# Variants of an antibody Fv against a GST N-terminal domain-containing protein

Target, a GST N-terminal domain-containing protein: MGRSTEMVLYQAEWCSYCARVRKKMTDLLLDYKTVNVPYSHAERHEVKAASGQTSIPVLVDGDVVLDDDDDIIPYLERKYGAGAQAAS

Starting Fv, with its heavy chain (HC) and light chain (LC) each numbered sequentially: VH: EVQLVESGGGLVQPGRSLRLSCTASGFFLSYAIMSWVRQAPGKGLEWVAEIRSKEYNYHTEYAESVKGRFTISRDDSKSIVYLQMNSLRTEDTALYYCTRTGKISDPEHNIHIFYLVVWGKGTTVTVSS VL: DIQMTQSPSSVSASVGDRVTITCRASQSIINVLNWYQQKPGKAPKLLIYAADLLYSGVPSRFSGSGSGTDFTLTISSLQPEDFASYFCQQSYSHPWTFGGGTKVEME

The two are predicted to dock like this:
Amino acid sequence: MGRSTEMVLYQAEWCSYCARVRKKMTDLLLDYKTVNVPYSHAERHEVKAASGQTSIPVLVDGDVVLDDDDDIIPYLERKYGAGAQAAS
Amino acid sequence: EVQLVESGGGLVQPGRSLRLSCTASGFFLSYAIMSWVRQAPGKGLEWVAEIRSKEYNYHTEYAESVKGRFTISRDDSKSIVYLQMNSLRTEDTALYYCTRTGKISDPEHNIHIFYLVVWGKGTTVTVSS
Amino acid sequence: DIQMTQSPSSVSASVGDRVTITCRASQSIINVLNWYQQKPGKAPKLLIYAADLLYSGVPSRFSGSGSGTDFTLTISSLQPEDFASYFCQQSYSHPWTFGGGTKVEME
């Protein structure tokens, strides 16, 4: 249970970039809450409130908010990957 | 913060070569899709080249006007994108911007939509006799 | 190659005016059209992507619309900081191409 952070991933199962993030989180054995978003960007009120924009994926990890899977994936590797465990 | 800083511009004679560098900071270049865009003095914008990440086997694309003369490349360990410009012509005179490409999925149309989300300040290339 | 025809090439306007800029693609690009703002001596900035999605931090007075071949950027109430050049750009197919730009200047 030492990985018990309340990470939130705003996503949809049809979103290929969200799938990349979900795979990385699985590979790192991370627990997270999934918030599924509607297809329409106009209806993505929660994602807008969290990130200031409506694209997905969006990761919330405490005070850290990242949009773009190309930012999220290296963040997860840096913070939760094998090297991060050794450094902390 | 996220920054792109271009360098390597200058004054060169037609037919010569020049290599531009783009140093990325505030994000991991190794995951990013990158492009070069140029703007001739007093003119509009022209996309020049694209390079994708290792996941996409570093696939490249070029504008027809530079194909065969320019080569985009990257060194992810140094966080640098390059533009090698050979056989320079006077019409290559421009301010050259390095850009990072953003993307979204659109499953309704089964497409990906790309956009140029981060821009550097540019580096000037002048090709003159 | 997909040609992007942008109009008008310039518009003179006052603070508070509604400004409309149009962009036409030479073939359908679905919704794969982006808008950029460029102030003199500065790099372009992303305003709108995918025809109508507002980029983070862009004021809500900016909006985009259209699909297929005809697209519009609207500034609902022009502000002093909005005097700039605006470019549309398609990323539907390579080579990616820009419109010729629209300069919005003070009347």

All structures and shifts in binding described here were computed rather than measured.

## Trial 1: HC F28Q

With HC F28Q, predicted affinity fell sharply. In CDR-H1, the phenylalanine had rested against the target's helical residues P74 and R78. The variant could not be placed reliably, but a polar amide was probably a poor substitute for a broad nonpolar ring. The starting design remained the baseline.

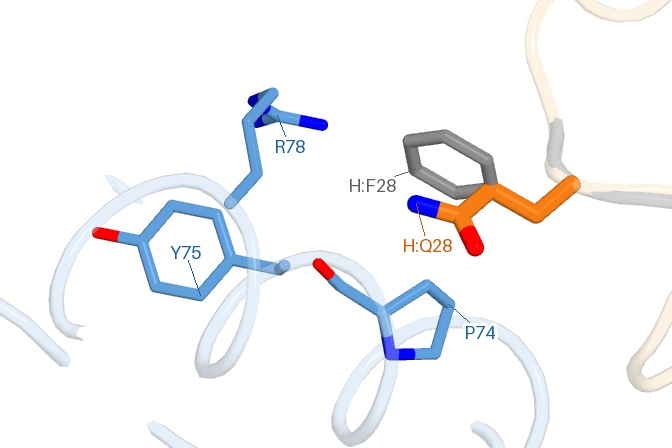
HC F28Q overlaid on the earlier pose near target P74, Y75 and R78, with the old side chain gray, the new one orange and target residues blue. Each close-up shows one of several predicted models, with close polar atoms joined by dashes; the text follows the consensus of the predictions, so the two can differ.

## Trial 2: HC P107S

Predicted affinity for the HC P107S variant went down steeply. This CDR-H3 proline had nestled against target W14 and Y39, whereas serine gave no dependable model of the complex. Proline both stacks well on aromatic rings and stiffens a loop, and either property may have been missed. The change was dropped.

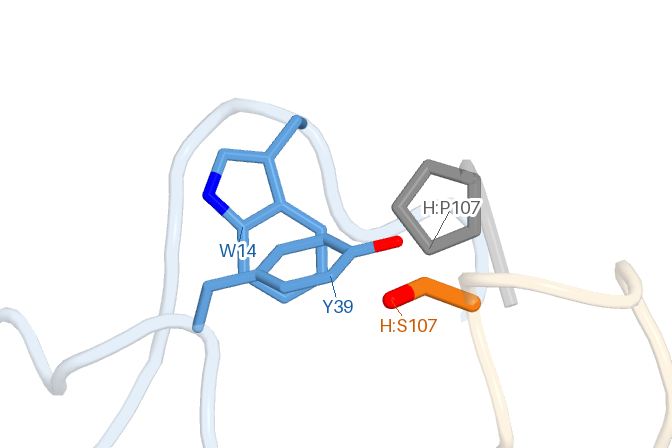
HC P107S beside target W14 and Y39.

## Trial 3: HC H112D

Introducing HC H112D raised predicted binding. At this CDR-H3 position, histidine and aspartate alike lay against target Y17 and hydrogen-bonded to it. Elsewhere, HC D106 and HC E108 lost their hydrogen bonds to target Y39. A carboxylate may have been the better hydrogen-bond acceptor, although the contacts alone did not explain the gain. The variant became the baseline.

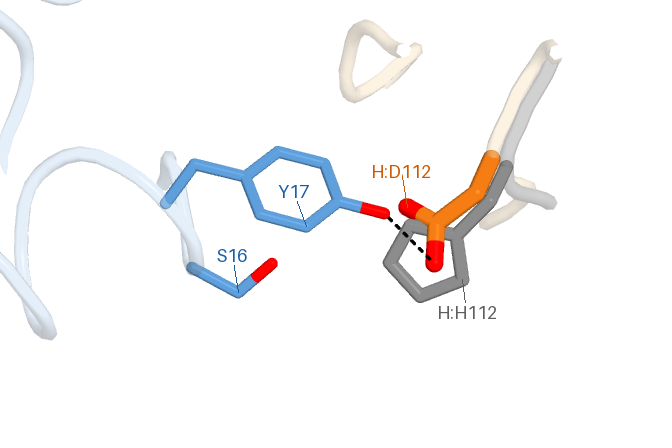
HC H112D beside target S16 and Y17.

## Trial 4: HC R100K and LC Y49N

Set against the baseline, the variant with HC R100K and LC Y49N was predicted to be a far weaker binder. The CDR-H3 arginine had formed salt bridges with target D68 and D71, and the LC framework tyrosine a hydrogen bond with target S55. No trustworthy pose emerged for the variant. Lysine kept the charge but perhaps could not span the aspartates, while asparagine may have been too short. Neither effect was isolated, and neither change was kept.

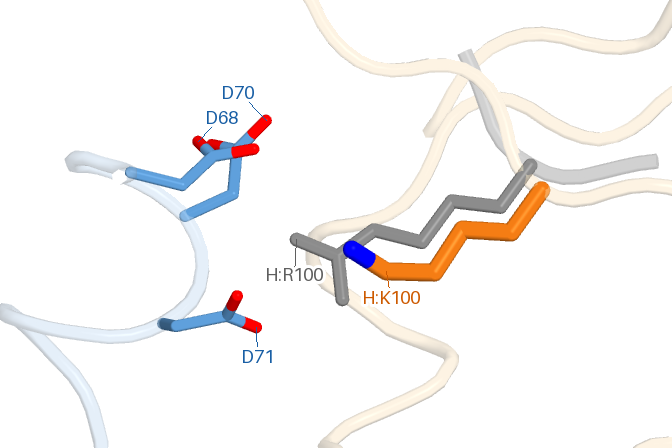
HC R100K near target D68, D70 and D71.

## Trial 5: HC A32R and HC I104L

With HC A32R and HC I104L swapped in, the Fv ended up a much weaker binder in the prediction. The CDR-H1 alanine had only grazed target D70, as the CDR-H3 isoleucine had target Y17 and S55. The new contacts were uncertain. Despite its complementary charge, arginine may have lacked room, or leucine may have disturbed the loop. Both were discarded.

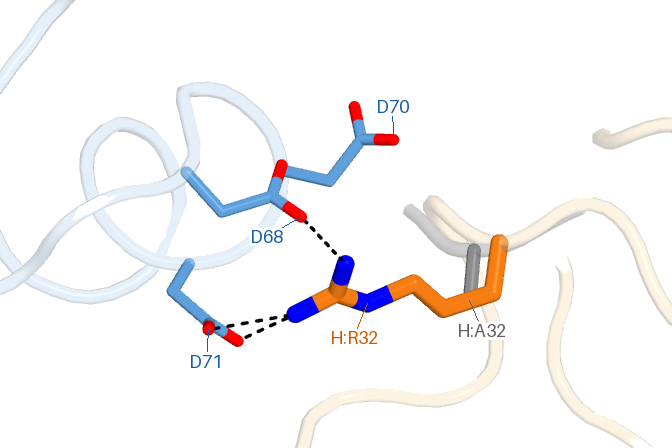
HC A32R near target D68, D70 and D71.

## Trial 6: HC E55D

When HC E55D was made, computed affinity was essentially preserved. Glutamate and aspartate each formed a salt bridge from CDR-H2 to R20 on a target helix. The long, flexible arginine could presumably accommodate a partner one methylene shorter. The baseline kept its glutamate.

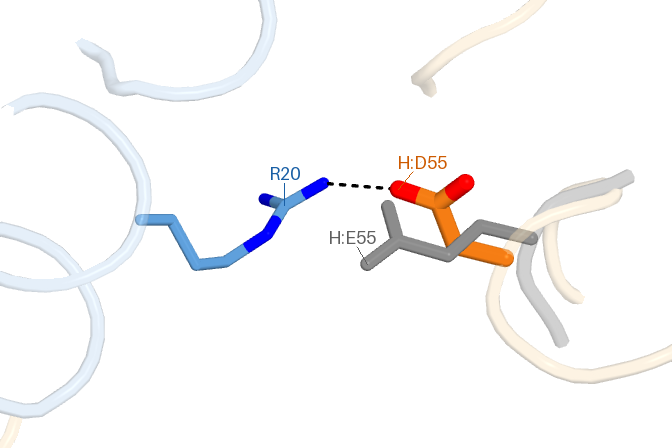
HC E55D beside target R20.

## Trial 7: HC E108I and LC L53I

Predicted affinity for the variant carrying HC E108I and LC L53I went up. In the baseline, the CDR-H3 glutamate had no stable contact, whereas isoleucine settled against target Y39. In CDR-L2, leucine and isoleucine both leaned on target H41. HC D106 also regained its hydrogen bond to target Y39 and packed against it, while LC Y49 lost its bond to target S55.

Better coverage of the target's Y39 ring was a plausible cause, but neither change was tested alone. Both entered the baseline.

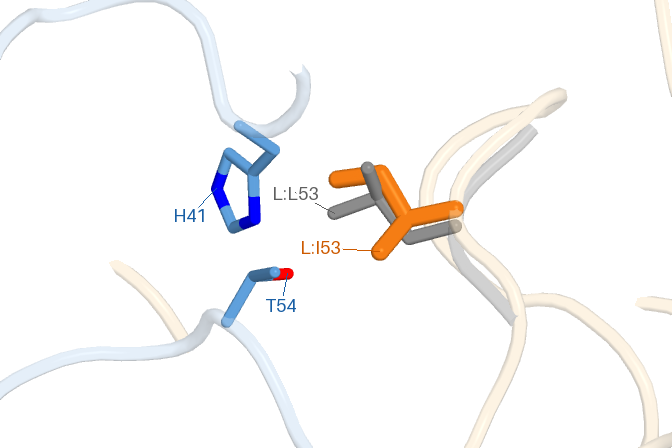
LC L53I near target H41 and T54.

## Trial 8: LC S56L

Introducing LC S56L lowered modelled binding. The CDR-L2 serine had brushed the target loop at G52 and Q53, and leucine pressed more fully against it. Added contact thus brought no benefit, possibly because a greasy side chain covered polar groups without offering them hydrogen bonds. Serine stayed.

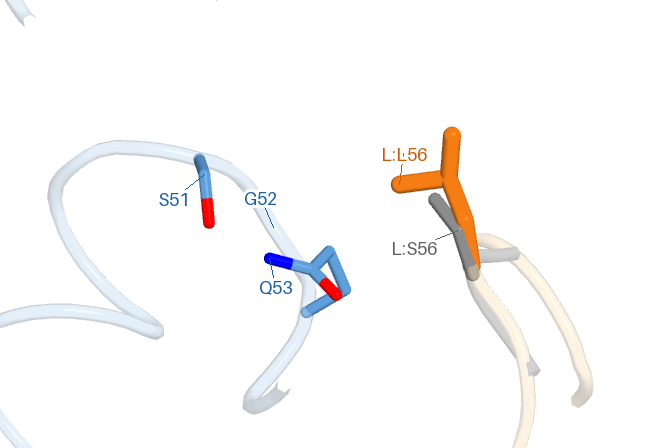
LC S56L near target S51, G52 and Q53.

## Trial 9: HC Y31L and HC F114S

The variant combining HC Y31L and HC F114S was computed to bind far more weakly than the baseline. The CDR-H1 tyrosine had lain across D70, I73 and P74 on a target helix, while the CDR-H3 phenylalanine had only skimmed target Y17. The variant's placement was unreliable. Losing the rings might have cost direct packing, internal support for CDR-H3, or both. The pair was set aside.

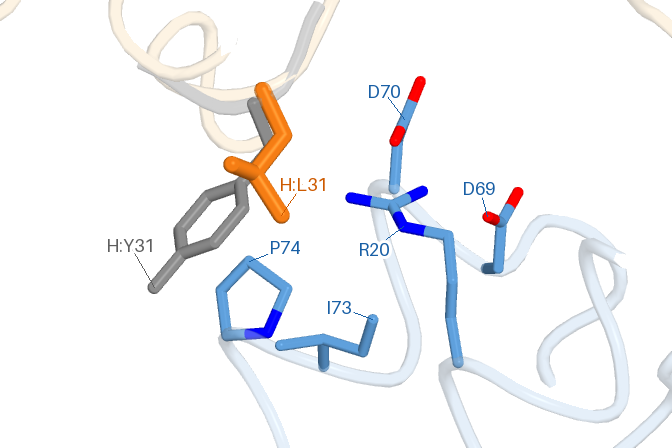
HC Y31L near target R20, D69, D70, I73 and P74.

## Trial 10: HC Y31M

Swapping in HC Y31M left the Fv a weaker predicted binder. Methionine reached the same target residues as tyrosine, namely D70, I73 and P74. The difference probably lay in the quality of the fit, since a flexible chain offers less flat surface than a ring and loses more freedom on binding. Tyrosine was retained.

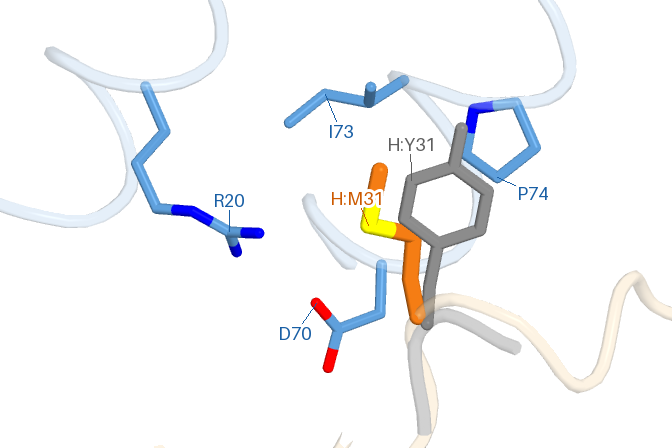
HC Y31M near target R20, D70, I73 and P74.

## Trial 11: HC F28P

With HC F28P in place, expected affinity slipped. Proline kept the phenylalanine's contact with target P74 but did not reach target R78, and a restored hydrogen bond from LC Y49 to target S55 did not compensate. Together with the larger loss for glutamine, this suggested that both size and nonpolar character mattered here. The baseline was unchanged.

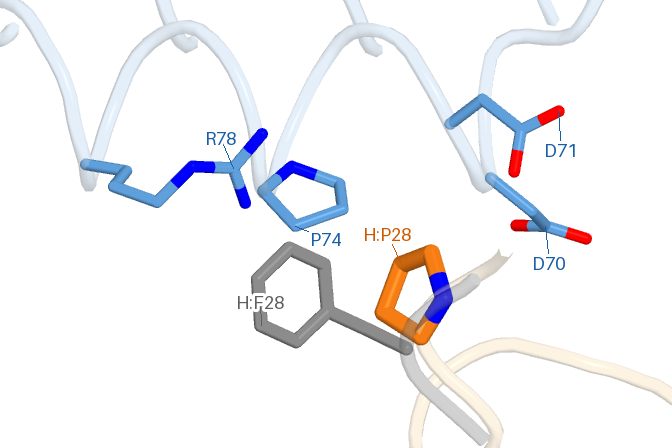
HC F28P near target D70, D71, P74 and R78.

## Trial 12: HC K103W

Predicted affinity for the HC K103W variant plunged. The CDR-H3 lysine had run alongside target Y17 and formed salt bridges with target D68, D69 and D70, despite the like charge of target R20 nearby. Tryptophan yielded no convincing bound arrangement. Its neutral ring could not supply those salt bridges and may also have been too bulky, so lysine's fit seemed the better one. The change was dropped.

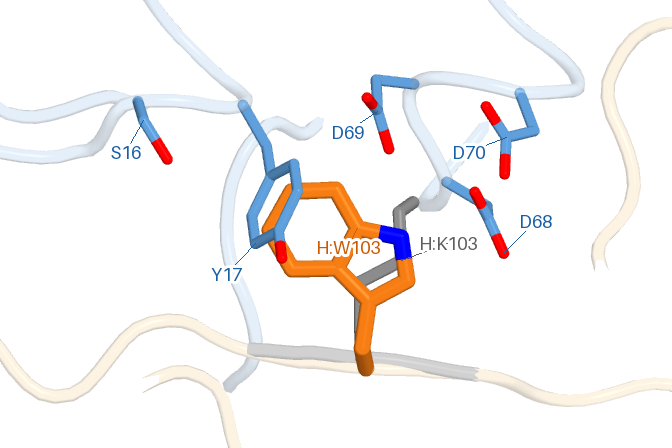
HC K103W overlaid on the earlier pose near target S16, Y17, D68, D69 and D70.

## Trial 13: HC I104L and HC D106S

Introducing HC I104L and HC D106S, both in CDR-H3, greatly lowered predicted binding. Leucine, like isoleucine, made only glancing contact with target Y17, H41 and S55. Serine scarcely reached target Y39, losing the aspartate's hydrogen bond and packing, while LC Y49 regained its bond to target S55.

The looser hold on target Y39 was one possible cause. However, trial 3 had improved despite losing that hydrogen bond, and HC I104L had also featured in the large loss of trial 5. Either change could have contributed, and neither was carried forward.

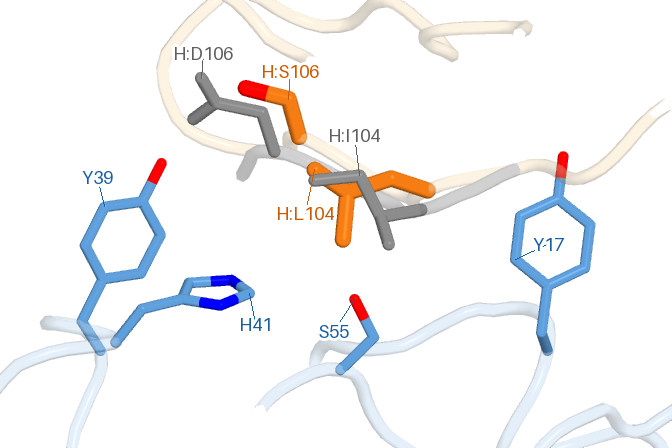
HC I104L and HC D106S near target Y17, Y39, H41 and S55.

## Trial 14: HC G102S

Compared with the baseline, the HC G102S variant was a stronger predicted binder. The CDR-H3 glycine had made no consistent contact, but serine hydrogen-bonded to target D68, already a partner of HC R100 and HC K103. A small hydroxyl donor suits a carboxylate, and this bond was the likely source of the gain. The change joined the baseline.

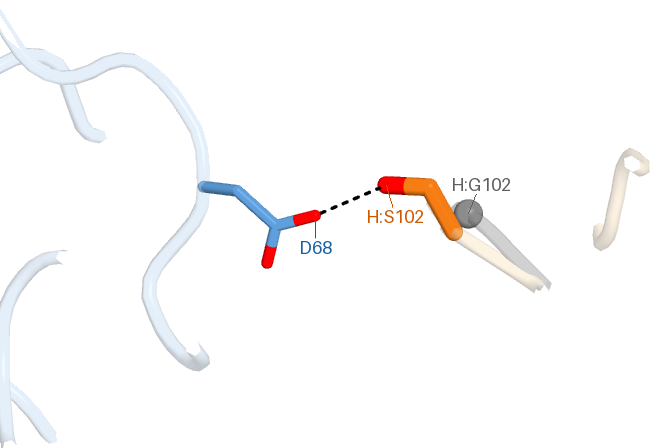
HC G102S beside target D68.

## Trial 15: HC D112M

With HC D112M swapped in, the Fv was modelled as a far weaker binder. Aspartate had provided both packing and a hydrogen bond at target Y17, whereas methionine's contacts could not be established. Histidine had made that bond too, so the position appeared to need a polar partner for the tyrosine. Aspartate stayed.

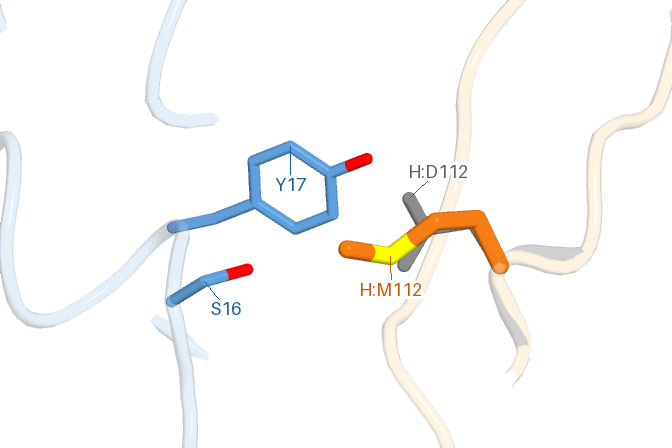
HC D112M beside target S16 and Y17.

## Trial 16: HC Y31F and HC Y115L

When HC Y31F and HC Y115L were made together, computed affinity dropped steeply. HC Y31 had covered target D70, I73 and P74, while HC Y115 in CDR-H3 had lightly touched target S55. No reliable complex was obtained. Phenylalanine removed only a hydroxyl, and leucine removed a ring that may have braced the loop, but the trial could not separate these effects. Both tyrosines were kept.

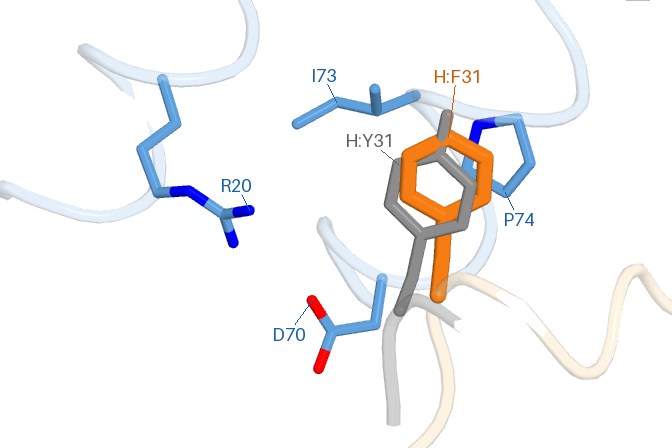
HC Y31F near target R20, D70, I73 and P74.

## Trial 17: HC K103N

Predicted affinity for the HC K103N variant went far down. Asparagine still lay against target Y17, but the salt bridges to target D68, D69 and D70 were gone. A small neutral residue had now fared as poorly as a large one in broad terms, pointing to positive charge as the lysine's main contribution. The baseline stood.

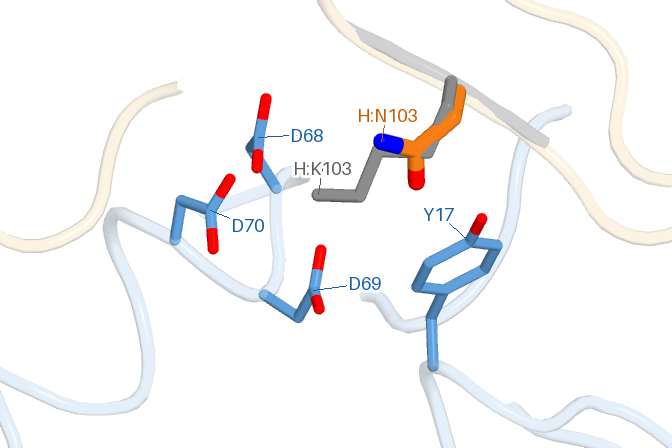
HC K103N near target Y17, D68, D69 and D70.

## Trial 18: HC R100H

Introducing HC R100H severely reduced predicted binding. Arginine had paired with target D68 and D71, while the histidine variant could not be positioned with confidence. Being shorter and mostly uncharged at neutral pH, histidine probably could not sustain those salt bridges. This agreed with trial 4, though it left open whether lysine alone would have served. Arginine was retained.

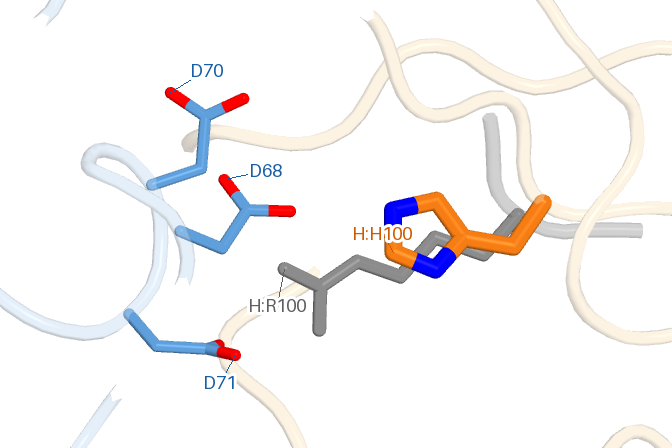
HC R100H near target D68, D70 and D71.

## The final design

The best design was the baseline from trial 14, carrying HC G102S, HC E108I, HC H112D and LC L53I. It was predicted to bind far better than the starting Fv, with moderate confidence in the modelled interface.

Final sequence: VH: EVQLVESGGGLVQPGRSLRLSCTASGFFLSYAIMSWVRQAPGKGLEWVAEIRSKEYNYHTEYAESVKGRFTISRDDSKSIVYLQMNSLRTEDTALYYCTRTSKISDPIHNIDIFYLVVWGKGTTVTVSS VL: DIQMTQSPSSVSASVGDRVTITCRASQSIINVLNWYQQKPGKAPKLLIYAADILYSGVPSRFSGSGSGTDFTLTISSLQPEDFASYFCQQSYSHPWTFGGGTKVEME

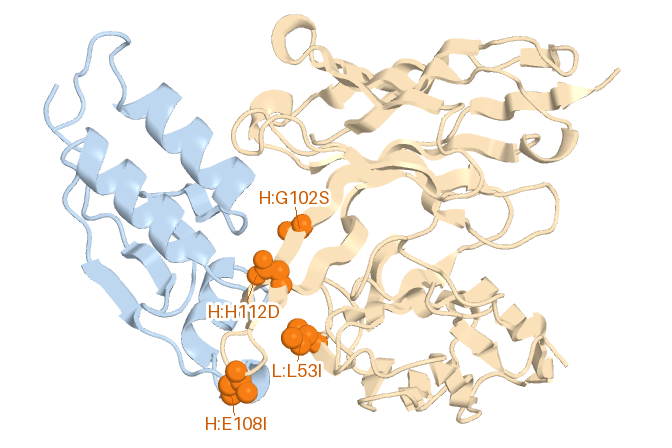
The whole final complex, with the target pale blue, the binder pale orange and side chains that differ from the start as orange spheres.

## What this target wants from a binder

The predictions favored positive charge and hydrogen-bond donors facing the target's acidic stretch from D68 to D71: arginine at HC 100, lysine at HC 103 and serine at HC 102. Opposite target R20, either acidic residue served at HC 55.

Along the target helix bearing I73, P74 and R78, they favored aromatic rings, with phenylalanine at HC 28 and tyrosine at HC 31. The target's own aromatics were best met by proline at HC 107, against W14 and Y39, and by a hydrogen-bonding residue at HC 112, preferably aspartate, against Y17. Isoleucines at HC 108 and LC 53 were favored as a pair, and the case for aspartate at HC 106 likewise rested on a paired change.

The predictions argued against neutralizing HC 100 or HC 103, removing the rings at HC 28, HC 31 or HC 107, and placing a nonpolar side chain at HC 112 or LC 56. They also urged caution at HC 32, 104, 114 and 115, which hardly contacted the target, yet were altered only in pairs that lost much predicted affinity.